The target is a DUF5329 domain-containing protein from Sphaerotilaceae, and the sequence used here may be a single domain of it.

Target sequence: MRPSLSPIFLAVAFSASLAVPMSAWADPLPPGAKAEVTALLGKLTASSCEFNRNGDWHSAAEAKSHLERKLSYLEDKNLVKTAEQFIERGASKSSMSGKPYLVRCGGAAPVESKTWLTRELAAVRAAGKGASAPSPSR

The starting design is a 63-residue minibinder: LMEEIRRKLQKEFDANPGMTKQGLMDMFDFAFMIFPGLTEEQKAELMEMYKEFLAMWKERQAQ

This is the structural model for those sequences.
């Protein structure tokens, strides 16, 4: 007797599909991307950088806390799957004002947060598993 | 959608009587961030909501 796809078996499979959308937790960042974002925020605090949003400078610790909250909200809405998307959607500019976030470290001139984080992401990848992530020269 | 957003923002504002100005600004920044499909008119409405909530927040500080 072959176990063929019976109507009962299809109904069970269909029910299982409905249970999956319970993805009870929003789809968080994949573990690799989560580790990359964590490393990025660690670089911010380890470098004692300041973070400008809406004209006000914040300590590295305040900036890390703020960006972690943004990450949580983006994960809850399934709006982020990669470190690049996190940088673009949460860490580059105020979503309300459109003003770029700025980073300054150790008295150096400020740079846009997007530029700084993108550069640091490449460094994180080179130091960890970056050997498998080619960096085409420009 | 805008009425739902207002209700959620009002609920959070009411639940946090000690909300700082930073907290209010962050609440709205996050609202703009998690609703990426808003039209320009809807973004303008959300900005007007921010101004209304800021006025309410300022009245709390004067109490």
């Amino acid at each position: 007797m072959r176990p063929s796809l019976s109507p009962i078996f299809l109904a069970v499979a269909f029910s299982a599909s409905l249970a999956v959308p319970m993805s009870a937790w929003a789809d968080p960042l994949p573990p690799g991307a989560k580790a990359e974002v964590t490393a990025l925020l660690g670089k911010l605090t380890a470098s004692s950088c300041e973070f400008n949003r809406n004209g006000d400078w914040h300590s590295a610790a305040e900036a890390k806390s703020h960006l972690e909250r943004k990450l949580s909200y983006l994960e809850d809405k399934n709006l982020v799957k990669t470190a690049e998307q996190f940088i673009e959607r949460g860490a580059s500019k105020s979503s309300m004002s459109g003003k770029p976030y700025l980073v300054r470290c150790g008295g150096a001139a400020p740079v846009e947060s997007k530029t700084w984080l993108t550069r640091e992401l490449a460094a994180v990848r080179a130091a960890g598993k970056g050997a498998s992530a080619p960096s085409p020269s420009r | 959608l805008m009425e739902e957003i207002r209700r959620k923002l009002q609920k959070e504002f009411d639940a946090n009587p000690g909300m700082t100005k930073q907290g209010l600004m962050d609440m709205f920044d996050f609202a703009f961030m998690i609703f990426p499909g808003l039209t320009e008119e809807q973004k303008a409405e959300l900005m007007e909501m921010y101004k209304e909530f800021l006025a309410m927040w300022k009245e709390r500080q004067a109490q």

The site on the target combines a helical face (H66, R69, K70, Y73, L74, K77), strand residues R53 and H58, and loop residues including N54, L79, S94, S95, M96 and Y101. It is rich in positive charge, with greasy patches in between, and the binder meets it mainly with its second helix. Every structure and outcome here comes from computer prediction, not from the lab. Each trial modifies the current lead, meaning the best design so far.

Trial 1. With M to Q at position 33, is the binder predicted to bind worse than the current lead?

Result: Yes, far worse. The binder's M33, in helix 2, rests against the target's K70 and L74, while the Q33 variant has no reliable modelled pose. Glutamine is similar in length but polar, so this spot probably prefers a hydrophobic side chain.

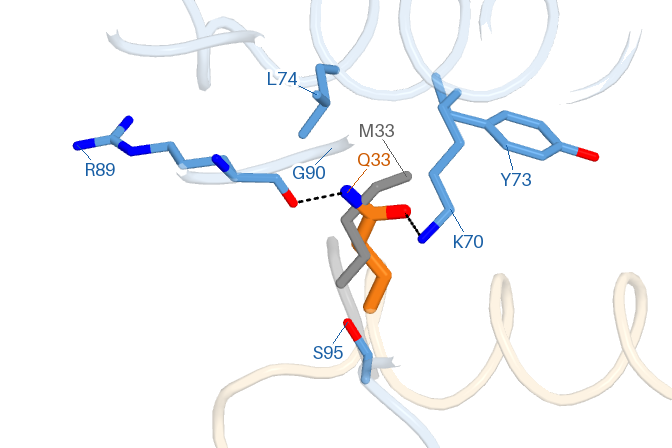
M to Q at position 33 near the target's K70, Y73 and L74, with the old side chain in gray, the new one in orange and target residues in blue. The close-ups each come from a single predicted structure, whose polar contacts are dashed; some don't hold up in repeat predictions, and the text doesn't count them.

Trial 2. Quick check on D to G at position 29: predicted gain, loss or wash?

Result: A large loss. The binder's D29 forms a salt bridge with the target's K70 and hydrogen bonds to S94 and the backbone of S95 and M96. Glycine can supply none of this and tends to loosen helices, which may be why no dependable pose emerges.

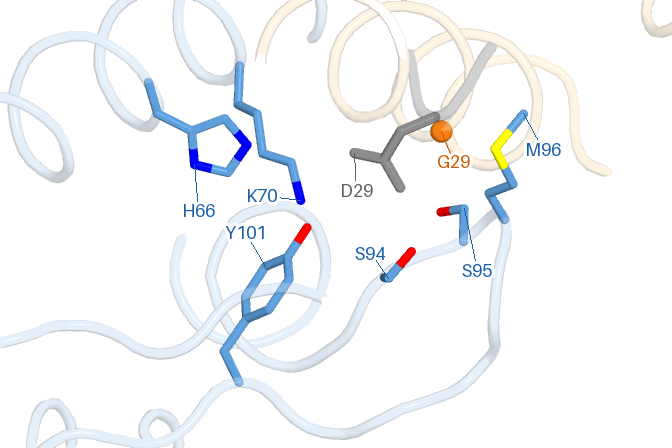
D to G at position 29, with the target's K70, S94, S95 and M96.

Trial 3. Would predicted binding be better or worse after M to W at position 25?

Result: Neither, it should be similar. The binder's M25, in helix 2, touches the target's N54, and tryptophan extends that contact to M96 and S97. The extra surface brings no clear benefit, so methionine stays.

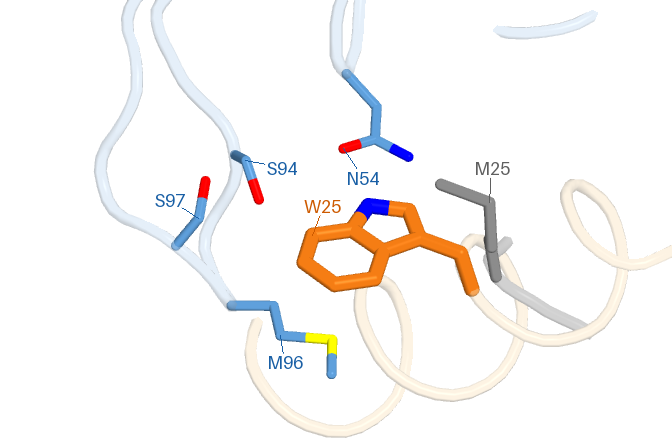
M to W at position 25, with the target's N54, M96 and S97.

Trial 4. Is the variant with M to K at position 25 expected to bind worse than the current lead?

Result: Yes, it is worse. Lysine still touches the target's N54, so lost packing is not the explanation. A positive charge may simply be unwelcome beside such a basic site.

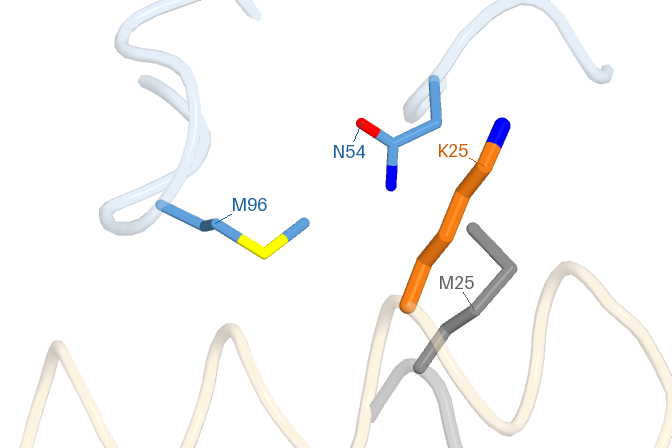
M to K at position 25, with the target's N54 and M96.

Trial 5. F to M at position 32, together with M to F at position 33: predicted gain, loss or wash?

Result: A wash. The binder's M32 lies against the target's S95 and M96, as F32 does, and F33 adds Y73 and G90 to the existing K70 and L74 contacts. Meanwhile, the binder's F30 loses the target's H66, and I34 loses K77. Gains and losses may cancel, and neither substitution is kept.

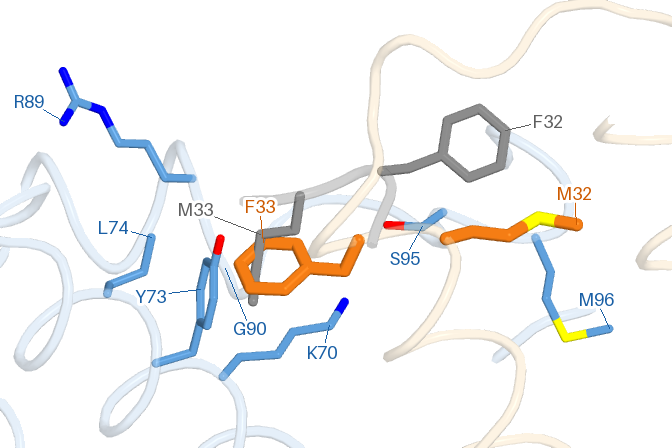
F to M at position 32 and M to F at position 33, with the target's K70, Y73, L74, G90, S95 and M96.

Trial 6. Should the binder do better or worse in the prediction after D to W at position 26?

Result: Much worse. The binder's D26, in helix 2, pairs with the target's R53. Tryptophan removes the charge and adds a bulky ring, and either change could explain why the variant finds no convincing pose.

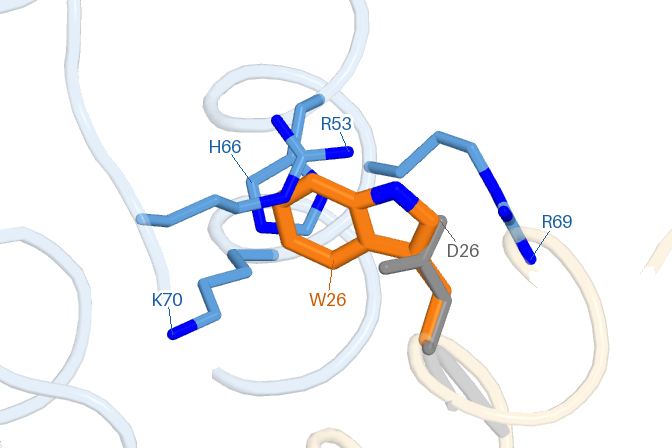
D to W at position 26, overlaid on the earlier design's pose, with the target's R53, H66, R69 and K70.

Trial 7. Does D to E at position 29 leave predicted binding worse than that of the current lead?

Result: No, it is better. The binder's E29 keeps the salt bridge to the target's K70 and the hydrogen bonds to S94 and the S95 and M96 backbone. It also gains a hydrogen bond to Y101 and nestles against K70, S94 and S95, while the binder's M25 lets go of N54. An extra methylene apparently lets the same charge sit more comfortably. This variant becomes the current lead.

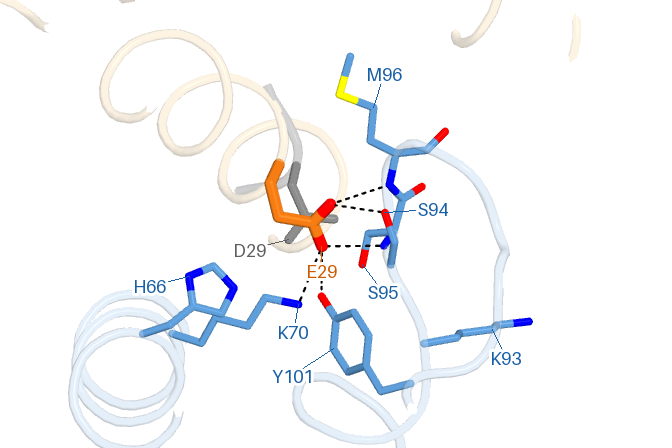
D to E at position 29, with the target's K70, S94, S95, M96 and Y101.

Trial 8. What does the model make of F to M at position 32 on its own: gain, loss or wash?

Result: A large loss. Methionine touches the target's S95 and M96 just as phenylalanine does, so the contacts do not explain the drop. The same substitution was part of a neutral pair in trial 5, when the binder had D29 and F33, which suggests that its neighbours matter.

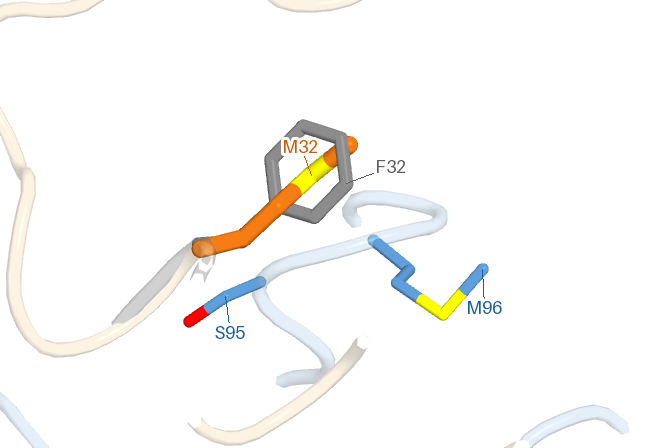
F to M at position 32, with the target's S95 and M96.

Trial 9. Would modelled binding be better or worse after F to L at position 32?

Result: Far worse. Leucine also reaches the target's S95 and M96, so being hydrophobic and in contact is not enough. A flat aromatic ring may fit this loop better, and F32 stays.

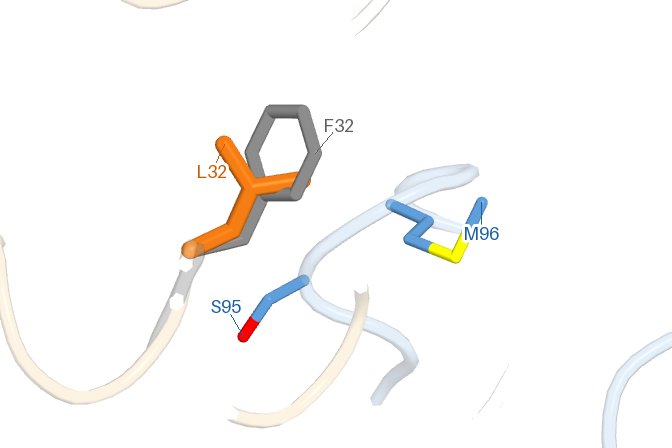
F to L at position 32, with the target's S95 and M96.

Trial 10. Is the variant with E to S at position 29 predicted to be a worse binder than the current lead?

Result: Yes, by a wide margin, and its placement on the target is uncertain. Serine can hydrogen bond, but it is uncharged and probably too short to link the target's K70 with the S94 to M96 loop as glutamate does.

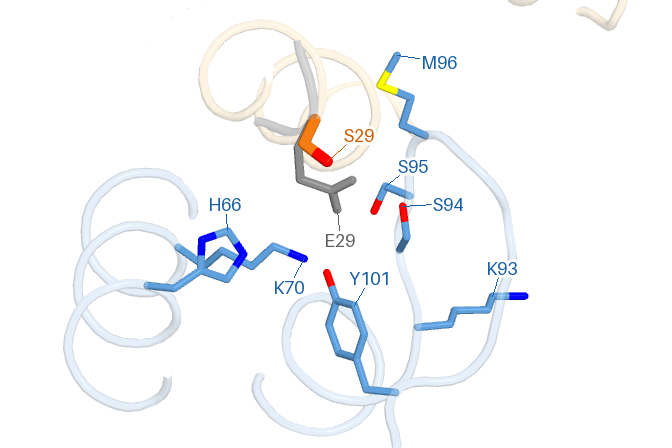
E to S at position 29, overlaid on the earlier design's pose, with the target's K70, S94, S95, M96 and Y101.

Trial 11. Quick check on F to M at position 28 plus M to F at position 33: predicted gain, loss or wash?

Result: A large loss. Position 28, in helix 2, only grazes the target's M96 with either residue, while F33 again adds Y73 and G90. The binder's E12 gains a salt bridge to R69, but E29 loses its packing against K70 and S95 and its hydrogen bond to the M96 backbone. Disturbing E29 may be the cost, though neither substitution can be singled out.

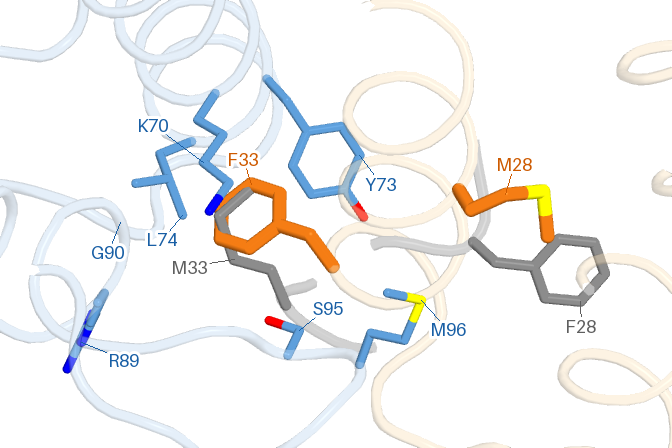
F to M at position 28 and M to F at position 33, with the target's K70, Y73, L74, G90, S95 and M96.

Trial 12. Is binding expected to be better or worse after I to Y at position 34?

Result: Much worse. At the end of the binder's helix 2, both residues lean on the target's Y73 and K77. The contacts offer no explanation, although tyrosine may be too bulky where compact isoleucine fits.

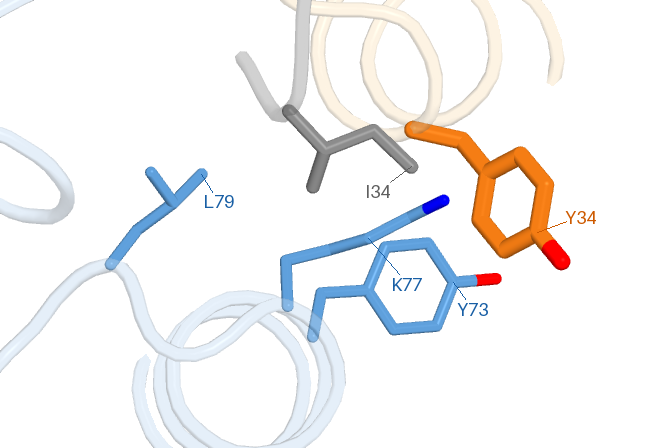
I to Y at position 34, with the target's Y73, K77 and L79.

Trial 13. With F to M at position 30 and F to N at position 35, is predicted binding worse than for the current lead?

Result: No, it is better. In helix 2, the binder's M30 keeps the contacts F30 makes with the target's R69, K70 and Y73, giving up H66. Position 35, in a loop, has no lasting target contact before or after. The binder's E12, in helix 1, gains a salt bridge with R69. Flexible methionine may suit these long side chains, but the two substitutions are not tested apart. Both carry forward in the new current lead.

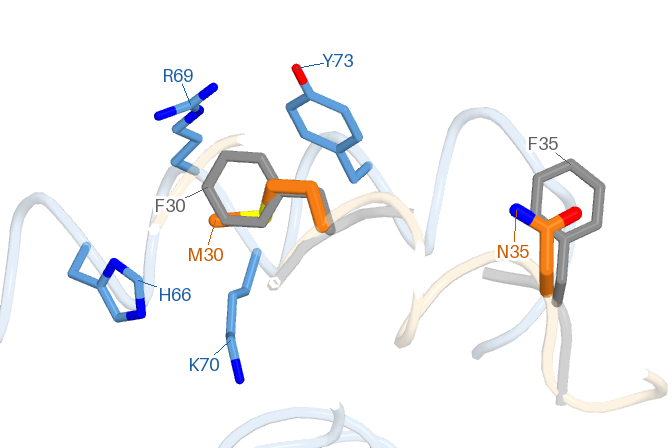
F to M at position 30 and F to N at position 35, with the target's H66, R69, K70 and Y73.

Trial 14. K to H at position 8, along with E to A at position 29: computed gain, loss or wash?

Result: A large loss, with no trustworthy pose. The binder's K8, in helix 1, sits near the target's K77, so histidine could ease a repulsion. Alanine, however, cannot make the salt bridge or hydrogen bonds of E29. Earlier trials make that the likelier cause, though the pair does not isolate it.

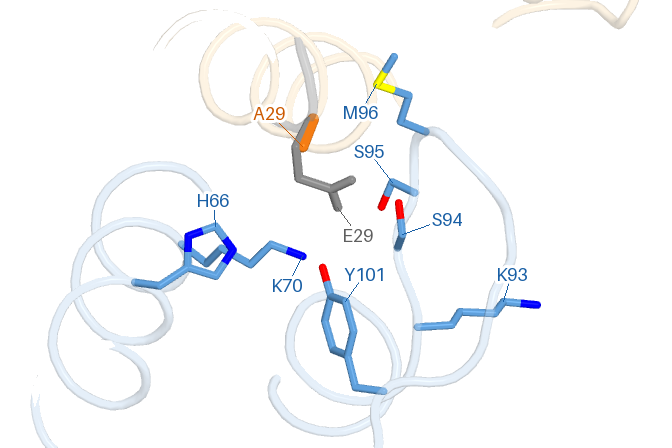
E to A at position 29, overlaid on the earlier design's pose, with the target's K70, S94, S95, M96 and Y101.

Trial 15. Would the binder be predicted to bind better or worse after E to D at position 29?

Result: Far worse. Aspartate keeps the salt bridge to the target's K70 and the hydrogen bonds, this time even to Y101. It no longer packs against K70, though, and the binder's F28 loses its contact with M96. Together with trial 7, this suggests that glutamate's advantage lies in reach and fit more than in any one hydrogen bond.

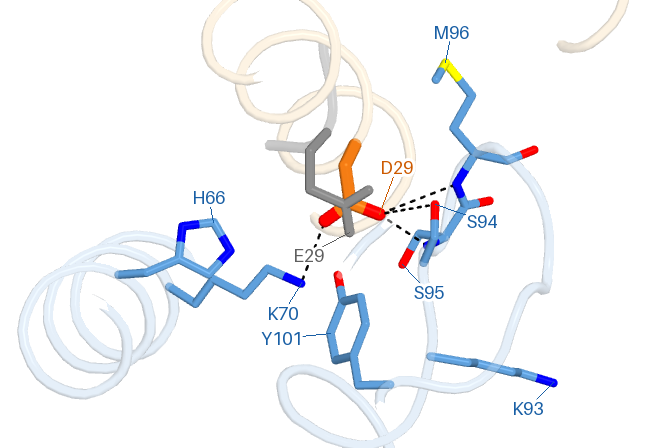
E to D at position 29, with the target's K70, S94, S95, M96 and Y101.

Trial 16. Is the variant with F to T at position 32 modelled as a worse binder than the current lead?

Result: Yes, it is worse. Threonine still meets the target's S95 and M96, and the binder's E29 gains a hydrogen bond to S95. That apparently does not make up for losing the ring.

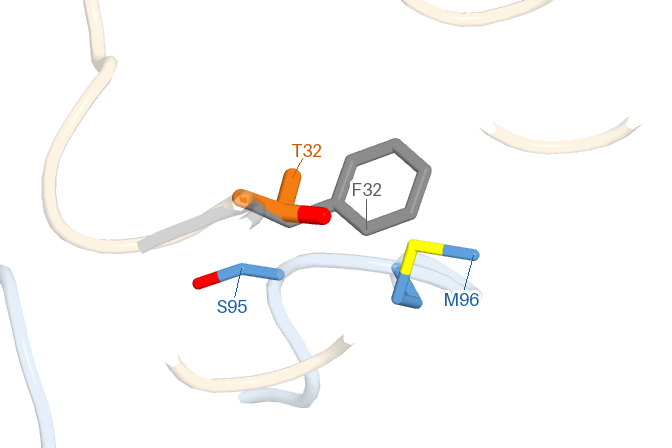
F to T at position 32, with the target's S95 and M96.

Trial 17. Quick check on E to H at position 29: predicted gain, loss or wash?

Result: A large loss, and the model cannot place the binder with confidence. Histidine can hydrogen bond, but it has no negative charge for the target's K70, and its rigid ring is probably a poor substitute for a carboxylate against the loop backbone.

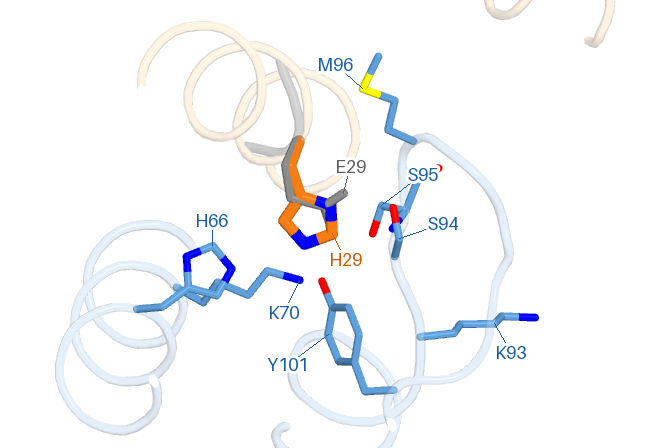
E to H at position 29, overlaid on the earlier design's pose, with the target's K70, S94, S95, M96 and Y101.

Trial 18. Should predicted binding be better or worse after F to L at position 28 and F to E at position 32?

Result: Much worse. The binder's L28 keeps contact with the target's M96, but E32 touches only S95. Although E29 picks up contacts with N54 and M96, it loses its salt bridge to K70, and E12 loses its own to R69. A charge beside greasy M96 may unsettle the interface, but either substitution could contribute.

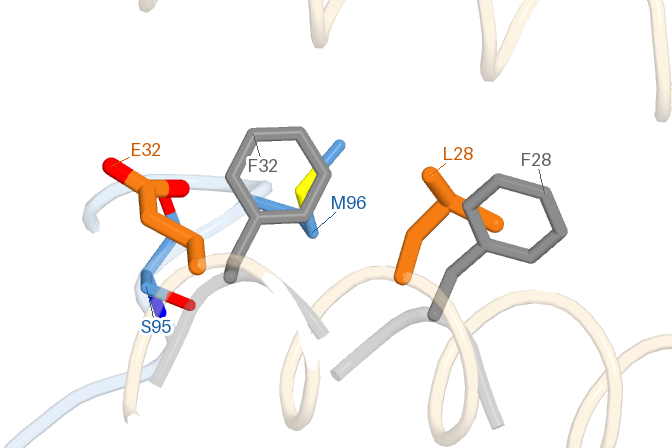
F to L at position 28 and F to E at position 32, with the target's S95 and M96.

Trial 19. Is the variant with E to R at position 29 and I to R at position 34 expected to bind worse than the current lead?

Result: Yes, far worse, and no reliable pose is found. One arginine replaces the acid paired with the target's K70, and the other replaces a hydrophobic contact with Y73 and K77. Both would bring positive charge to a positive surface, so repulsion is plausible at either position.

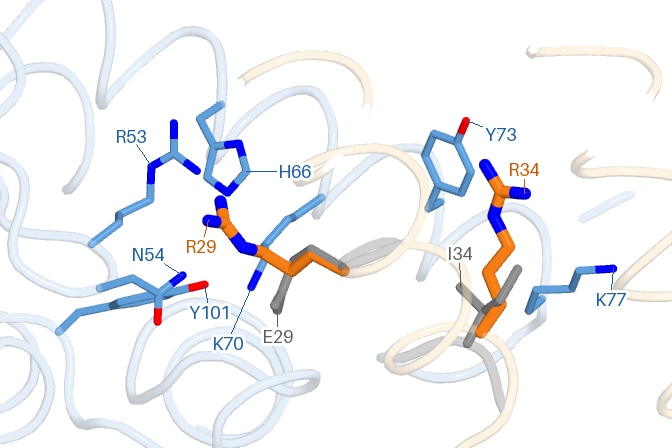
E to R at position 29 and I to R at position 34, overlaid on the earlier design's pose, with the target's K70, Y73, K77 and Y101.

The best design overall is the one from trial 13, carrying D to E at position 29, F to M at position 30 and F to N at position 35. It has a confidently modelled interface and is predicted to bind far better than the starting design.

Final sequence: LMEEIRRKLQKEFDANPGMTKQGLMDMFEMAFMINPGLTEEQKAELMEMYKEFLAMWKERQAQ

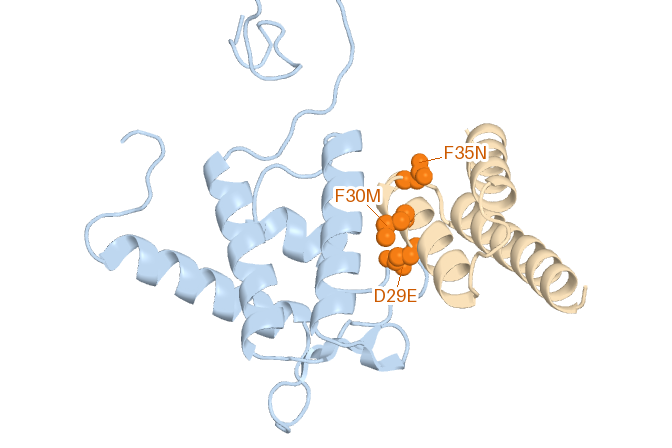
The whole final complex, with the target in pale blue, the binder in pale orange and the side chains that differ from the start as orange spheres.

So what does this target want from a binder? Above all, the predictions favor glutamate at position 29, linking the target's K70 to S94, Y101 and the backbone of S95 and M96. Even aspartate falls short there. Other acids complement the basic surface, with the binder's D26 meeting R53 and E12 meeting R69, although E12 is never varied.

Around these charges, the predictions favor well-fitted hydrophobic side chains on helix 2: phenylalanine at 32 against the target's S95 and M96, methionine at 33 against K70 and L74, and isoleucine at 34 against Y73 and K77. Methionine at 30 lies on R69, K70 and Y73, with its benefit seen only alongside N35. The binder's F28, M47 and Y50 also cover the target's M96, and P36 rests on L79.

The predictions argue against removing the acids at 26 and 29, adding positive charge facing the site, trading away the ring at 32, or putting glutamine at 33 or tyrosine at 34. Extra contact alone is no guarantee either, as tryptophan at position 25 touches more of the target without improving predicted binding.